# Side-chain changes in a minibinder against a Heliobacteriaceae methyltransferase

Target, a methyltransferase from Heliobacteriaceae: MIFADWLPDAYRVLKPGGALYCYTRWDVYPQWHQRIAQLFTVKNCIIWSKNGGGMGDLRGQYSPSHEFLIFTTKGRHILNGKRISDVWPVARDAAAHHVHPTQKPVKLAETIIAKSSNPGDTVLIPFCGSGSDCVAAKKLGRRFIAFDVEQRYIDAAIKRVELVA

Starting minibinder: MSEAFEEAQRLLKEFLEELERARTDPEAAERILSKFRIVKINAKGEVRSSREPKLLEEILEDPDFDELKNLFIGLDDEAVEPLLR

The two are predicted to dock like this:
Amino acid sequence: MIFADWLPDAYRVLKPGGALYCYTRWDVYPQWHQRIAQLFTVKNCIIWSKNGGGMGDLRGQYSPSHEFLIFTTKGRHILNGKRISDVWPVARDAAAHHVHPTQKPVKLAETIIAKSSNPGDTVLIPFCGSGSDCVAAKKLGRRFIAFDVEQRYIDAAIKRVELVA
Amino acid sequence: MSEAFEEAQRLLKEFLEELERARTDPEAAERILSKFRIVKINAKGEVRSSREPKLLEEILEDPDFDELKNLFIGLDDEAVEPLLR
Repeated sequence: MIFADWLPDAYRVLKPGGALYCYTRWDVYPQWHQRIAQLFTVKNCIIWSKNGGGMGDLRGQYSPSHEFLIFTTKGRHILNGKRISDVWPVARDAAAHHVHPTQKPVKLAETIIAKSSNPGDTVLIPFCGSGSDCVAAKKLGRRFIAFDVEQRYIDAAIKRVELVA
Repeated sequence: MSEAFEEAQRLLKEFLEELERARTDPEAAERILSKFRIVKINAKGEVRSSREPKLLEEILEDPDFDELKNLFIGLDDEAVEPLLR
């Protein structure tokens, strides 16, 4: 088996009460759900509702207008602050095209980190791209470890994080 | 699944295995810092990065790679302290 065979390792490196958020699409979600539920508690399929449709099959598909975040936990996880909906209307970040082709809006990571992390927590950000999630962690005063496979993305992430007060 | 996706899974698994080893093996943190292209922020708020990873990873720019962009909230402190100093 190959899909997500790192999930047991993820479970071990998270502290009790930690969480894992997985970005995915509707057509890959079943594989994620099946694998994650073997180890973690799946709490929500959060809908990232974009402000406009993507391309897709222009004649045979409705315009794709959302992605998913699978919110999963290791044991009991308490969310911070006011309870919010699991449908998150967050516009695509058009400026992200210039740094990383698939960069997610900073707002998504800000919400995740604010709701799920506490001061002193460390956030792991695999394949961080141009660093949107790193910026969010820095803004909220969290520690983080991030990596990617491309040095130019790491260079961009460093620059962006250093600009955060 | 593409070869890029499979390589990304292998890299993530390797990273997590070394991170777990860092609880007890002081060389694990060094292996992570020497192998992966890392940016981190330590407890003092200082940005740090690793240099010159040994793996050549430019093939992983495929948009399907996004399916492995995840956030881990609340890493075990014993595993991370060697990396964060």

All structures and binding outcomes here are computed predictions, not measurements.

## Ile73Ser

Ile73Ser, in the binder's third strand, is predicted to be advantageous and becomes the baseline. Isoleucine makes a backbone hydrogen bond with target Ala19 and packs against Tyr21, Ile112 and neighbouring residues, whereas serine only grazes Tyr21, Cys22 and Pro126. The pose shifts, and binder Phe5 reaches target Trp32. The local losses do not explain the gain, which may come from this repositioning.

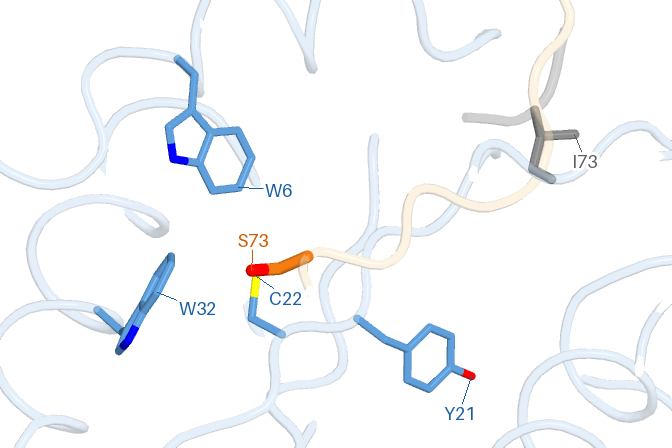
Ile73Ser near target Trp6, Tyr21, Cys22 and Trp32, with the old binder laid onto the new pose (old side chain gray, new orange, target blue). In every panel, a dashed line is a polar contact in that particular model; the discussion ignores those that don't recur across predictions.

## Gln9Val + Leu16Arg + Phe72Leu

This candidate is far less likely to bind, by the model, and is discarded. In the baseline, binder Gln9 hydrogen-bonds to the target's Ala4 backbone, Leu16 lies against target Asp9, and Phe72 against target Pro126. Valine cannot make that side-chain bond, but with no reliable pose for the candidate, the cause remains unassigned.

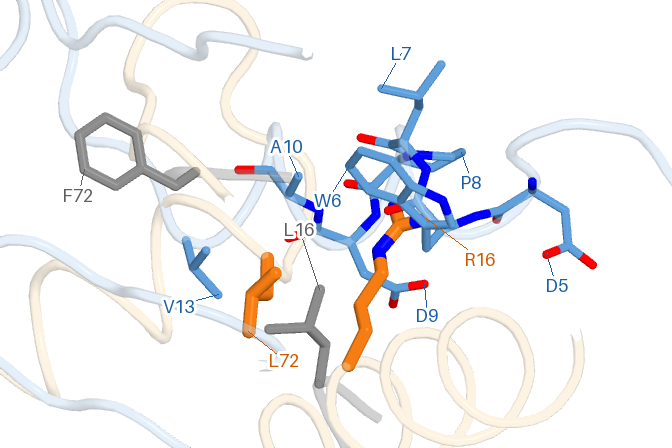
Phe72Leu and Leu16Arg laid onto the earlier pose, near target Trp6, Asp9, Ala10 and Val13.

## Leu11Ile + Arg37Gln

With Leu11Ile + Arg37Gln, the modelled interface deteriorates, so the baseline stands. In the first helix, Ile11 keeps target Phe127 and adds Val149. Loop residue Gln37 retains arginine's contacts with target Asp148, Gln151 and Ile154. The cost may lie elsewhere, as binder Glu20 loses its salt bridge to target Arg12.

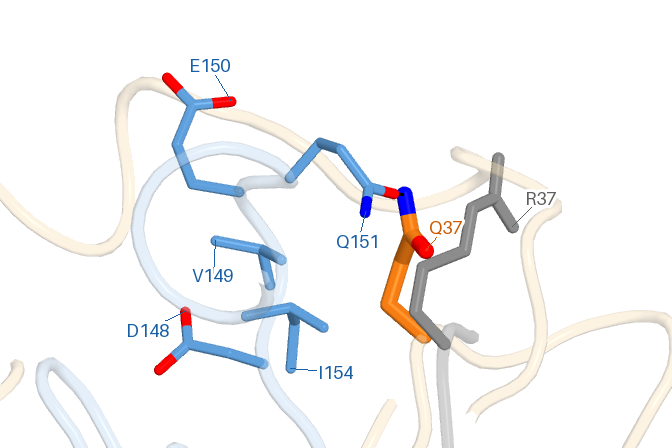
Arg37Gln beside target Asp148, Gln151 and Ile154.

## Leu71Ile

Leu71Ile is predicted to be tolerated but is not adopted. The third-strand leucine only brushes the target; isoleucine packs against target Ala10, Leu14, Leu20, Leu124 and Pro126 and forms backbone bonds with Ala19 and Tyr21. Beta-branched residues suit strands, yet the closer fit brings no clear benefit.

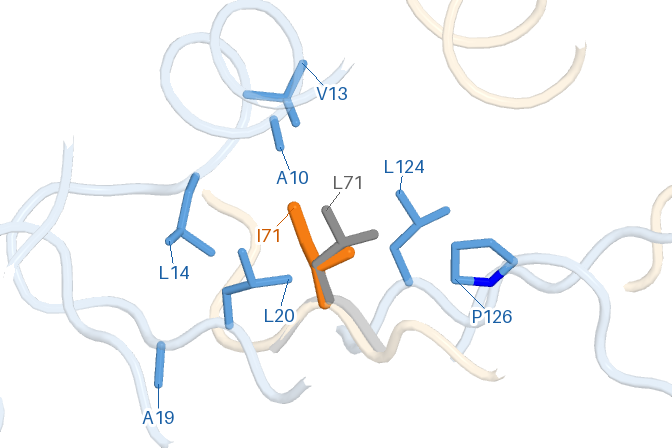
Leu71Ile among target Leu14, Leu20, Leu124 and Pro126.

## Asn70Ser

Asn70Ser leaves predicted binding about the same, and the baseline is kept. Asparagine in the third strand makes only glancing contacts, while the smaller serine settles against target Leu14. Elsewhere, binder Asp77 loses a salt bridge to target Arg25.

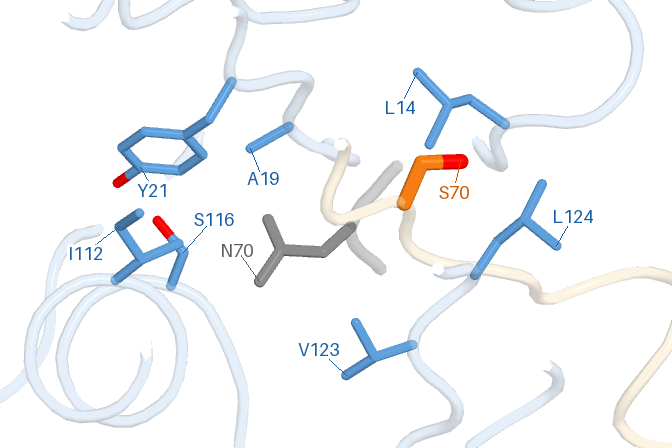
Asn70Ser near target Leu14, Ala19 and Ser116.

## Asp66Ser + Asn70Ser

The model finds Asp66Ser + Asn70Ser tolerated, without displacing the baseline. Position 66, in the third helix, goes from skimming target Val13 to having no persistent contact. Ser70 now makes a backbone bond with target Leu124. Neither original side chain seems essential in this pose.

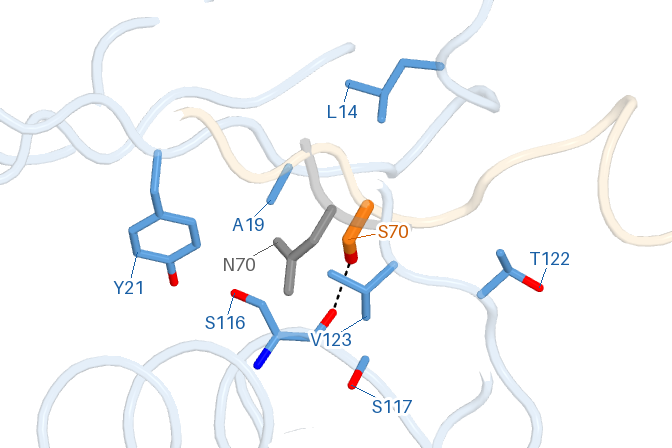
Asn70Ser near target Leu14, Ala19, Thr122 and Val123.

## Val39Phe + Arg51Leu + Leu84Tyr

Together these changes are predicted to be damaging and are dropped. In the first strand, Phe39 keeps valine's contacts and also reaches target Cys134 and Ala157. Loop residue Leu51 gives up arginine's salt bridge to target Asp155, and Tyr84 loses leucine's faint contacts near the C-terminus. The lost charge pair or crowding by phenylalanine could be responsible.

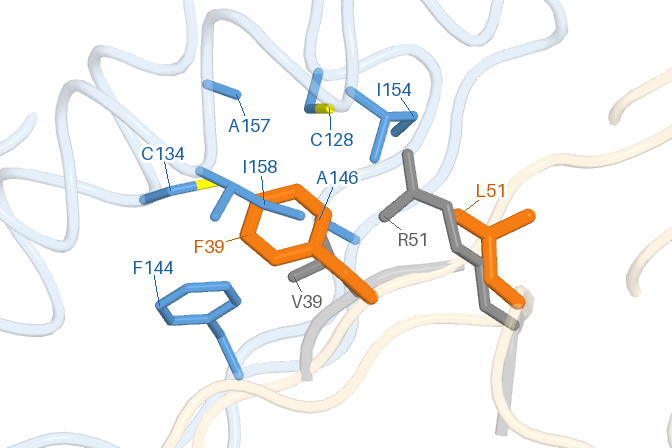
Val39Phe and Arg51Leu, with target Cys134, Phe144, Ile154 and Ile158.

## Glu67Arg + Glu78Lys

Glu67Arg + Glu78Lys makes little difference to predicted binding and is not retained. Binder Arg67 packs against target Lys15, which glutamate only grazes. In the fourth helix, Lys78 removes a like-charge approach to the target's own Glu67 and makes a backbone hydrogen bond with target Thr102. Relieving that apparent repulsion yields no net gain in this pair.

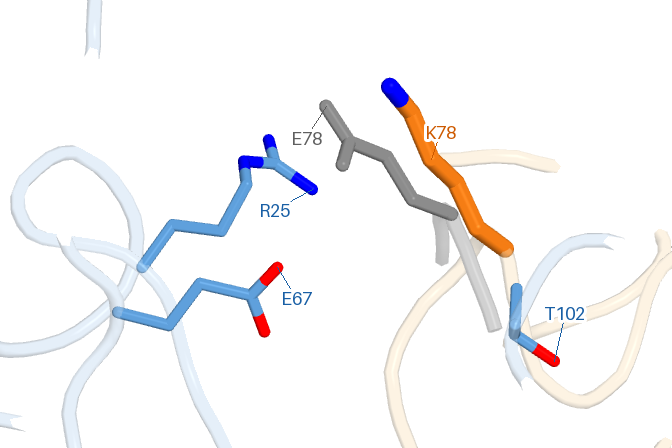
Glu78Lys with target Arg25, Glu67 and Thr102.

## Lys13His + Phe36Met

By the model, Lys13His + Phe36Met is much less likely to bind, and it is set aside. Baseline Lys13, in the first helix, packs against target Asp5 and Trp6 and forms a salt bridge with Asp9, which a mostly neutral histidine would struggle to keep. Loop residue Phe36 rests on target Phe147 and Val149. No dependable pose emerges to separate the effects.

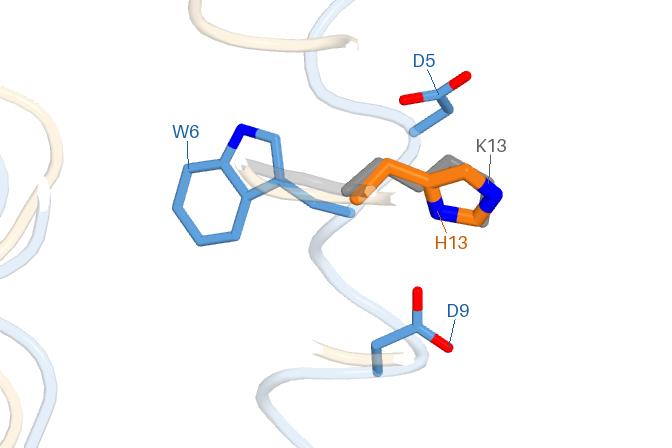
Lys13His near target Asp5, Trp6 and Asp9.

## Ile41Ala + Asn70Ser + Leu71Ile

With these changes the modelled interface improves, and all are carried forward. First-strand Ala41 keeps its backbone bond and packing with target Phe144 but sheds isoleucine's contacts with Lys138 and Arg143. Ser70 and Ile71 touch the target lightly, like their predecessors. Each was neutral alone, suggesting a role for Ala41 or the combination, though the contacts offer no clear mechanism.

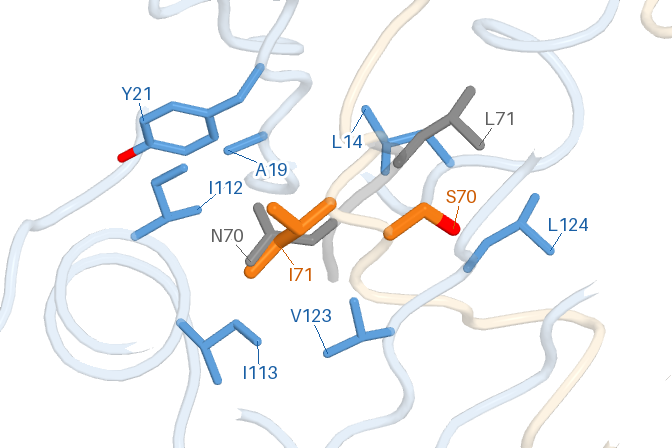
Leu71Ile and Asn70Ser near target Leu14, Ala19, Tyr21 and Leu124.

## Phe15Ile + Leu68Asn

Phe15Ile + Leu68Asn is predicted to be severely damaging and is rejected. First-helix Ile15 still meets target Phe147. In the third helix, Leu68 packs against target Thr122 and Leu124 and makes a backbone bond with Lys15; Asn68 instead lies against Phe127 in a shifted pose. Binder Arg51 also loses its salt bridge to target Asp155. A polar amide may suit this largely nonpolar surface poorly, although neither change is tested alone.

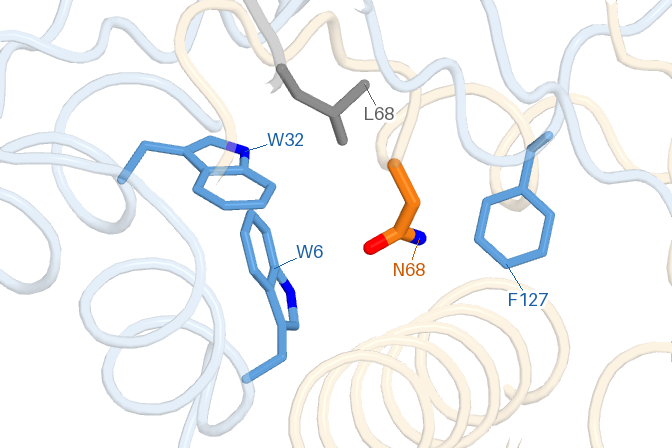
Leu68Asn near target Trp6, Trp32 and Phe127, with the old binder laid onto the new pose.

## Phe36Met

On Phe36Met alone, the modelled interface deteriorates sharply, so phenylalanine stays. Methionine keeps target Phe147 but loses Val149, and binder Gln9 loses its hydrogen bond to target Trp6. A rigid aromatic ring probably anchors this loop better than a flexible chain. This change may also have contributed to the outcome alongside Lys13His.

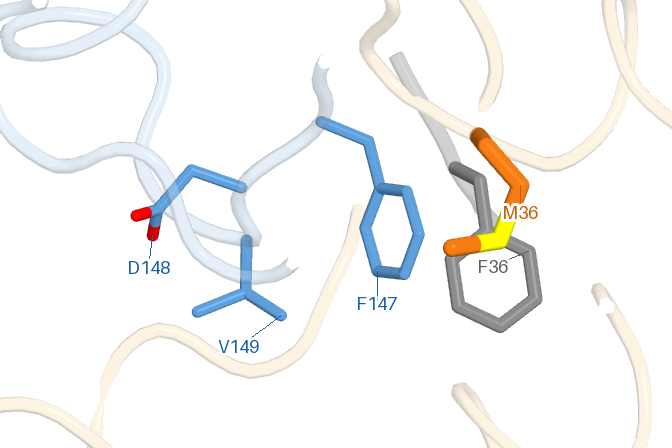
Phe36Met beside target Phe147, Asp148 and Val149.

## Leu83Ile

Leu83Ile is tolerated in the prediction, and the baseline is unchanged. Leucine in the fourth helix packs against target Phe127 and Tyr153, while isoleucine merely skims Asp148, Glu150 and Tyr153. That packing apparently contributes little.

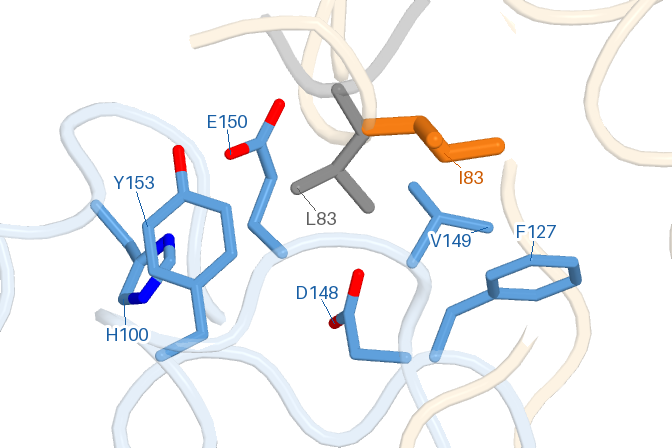
Leu83Ile near target Phe127, Asp148, Glu150 and Tyr153.

## Phe72Tyr + Ser73Ile

Phe72Tyr + Ser73Ile is more likely to bind, by the model, and becomes the baseline. The pose shifts. Where phenylalanine makes only light contact, Tyr72 packs among target Ala10, Val13, Leu14, Leu20, Leu124 and Pro126 and forms a backbone bond with Leu124. Restored Ile73 regains its backbone bond with target Ala19 and packs against Tyr21, Ser116 and Ser117. Better seating of the third strand plausibly explains the gain. Since serine was favored earlier, the preference at position 73 seems to depend on its surroundings.

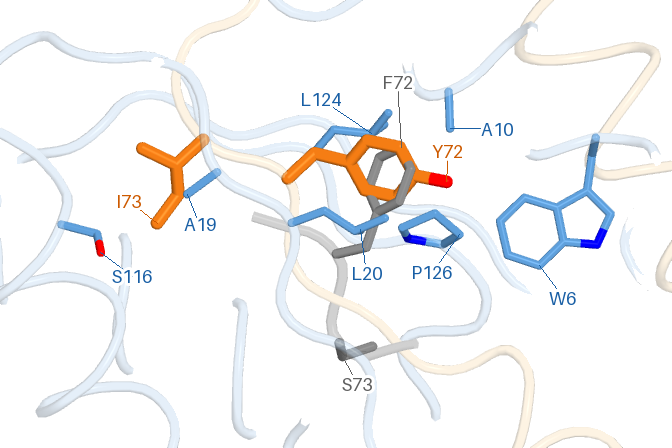
Phe72Tyr and Ser73Ile among target Ala10, Ala19, Leu20, Ser116, Leu124 and Pro126.

## Ile38Leu + Asp66Pro + Ser70Asp

This combination is predicted to be highly damaging and is not kept. First-strand position 38 remains peripheral. Pro66 loses aspartate's hydrogen bond to target Thr102, and proline can distort a helix. In a shifted pose, Asp70 leaves target Cys22 for Ser116 and Val123, hydrogen-bonding to the backbones of Ala19 and Leu124. Burying its charge could be costly, but no change is isolated.

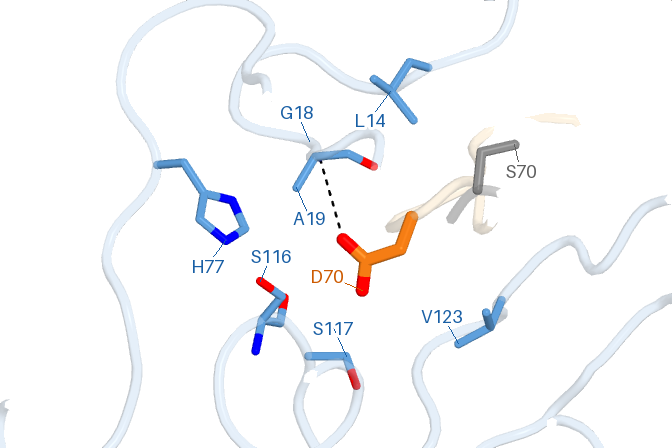
Ser70Asp near target Ala19, Ser116 and Val123, with the old binder laid onto the new pose.

## Final design

The best design carries Ile41Ala + Asn70Ser + Leu71Ile + Phe72Tyr. It is predicted to be far more likely to bind than the starting design, with a confidently modelled interface.

Final sequence: MSEAFEEAQRLLKEFLEELERARTDPEAAERILSKFRIVKANAKGEVRSSREPKLLEEILEDPDFDELKSIYIGLDDEAVEPLLR

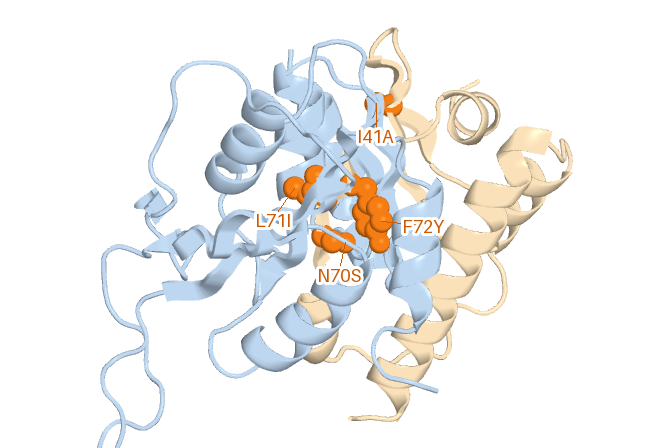
The final complex, with the target pale blue, the binder pale orange and side chains that differ from the start as orange spheres.

## What the predictions favor

The predictions favor backbone pairing with the target's strands, supported by hydrophobic packing. Binder positions 69–73 pair with target Ala19, Tyr21, Tyr23 and Leu124, preferably with small, neutral Ser70, aliphatic Ile71 and Ile73, and aromatic Tyr72. Binder Arg37, Val39 and Ala41 bond along target Phe144–Asp148, where compact side chains at 39 and 41 suffice.

Around these strands, the model favors aromatic Phe36 against target Phe147, the preference best supported by a single change. The best design also keeps binder Phe15 on target Leu124 and Phe147, and nonpolar Leu12, Leu16 and Leu68 around target Trp6. Binder Lys13 pairs with target Asp9, and binder Asp77 and Glu81 with target Arg143.

Methionine at 36 is best avoided. Evidence from combined changes also cautions against losing Gln9, Lys13 or Arg51, or introducing bulk at 39, proline at 66, a polar residue at 68 or an acid at 70. Extra contacts alone do not reliably improve predicted binding.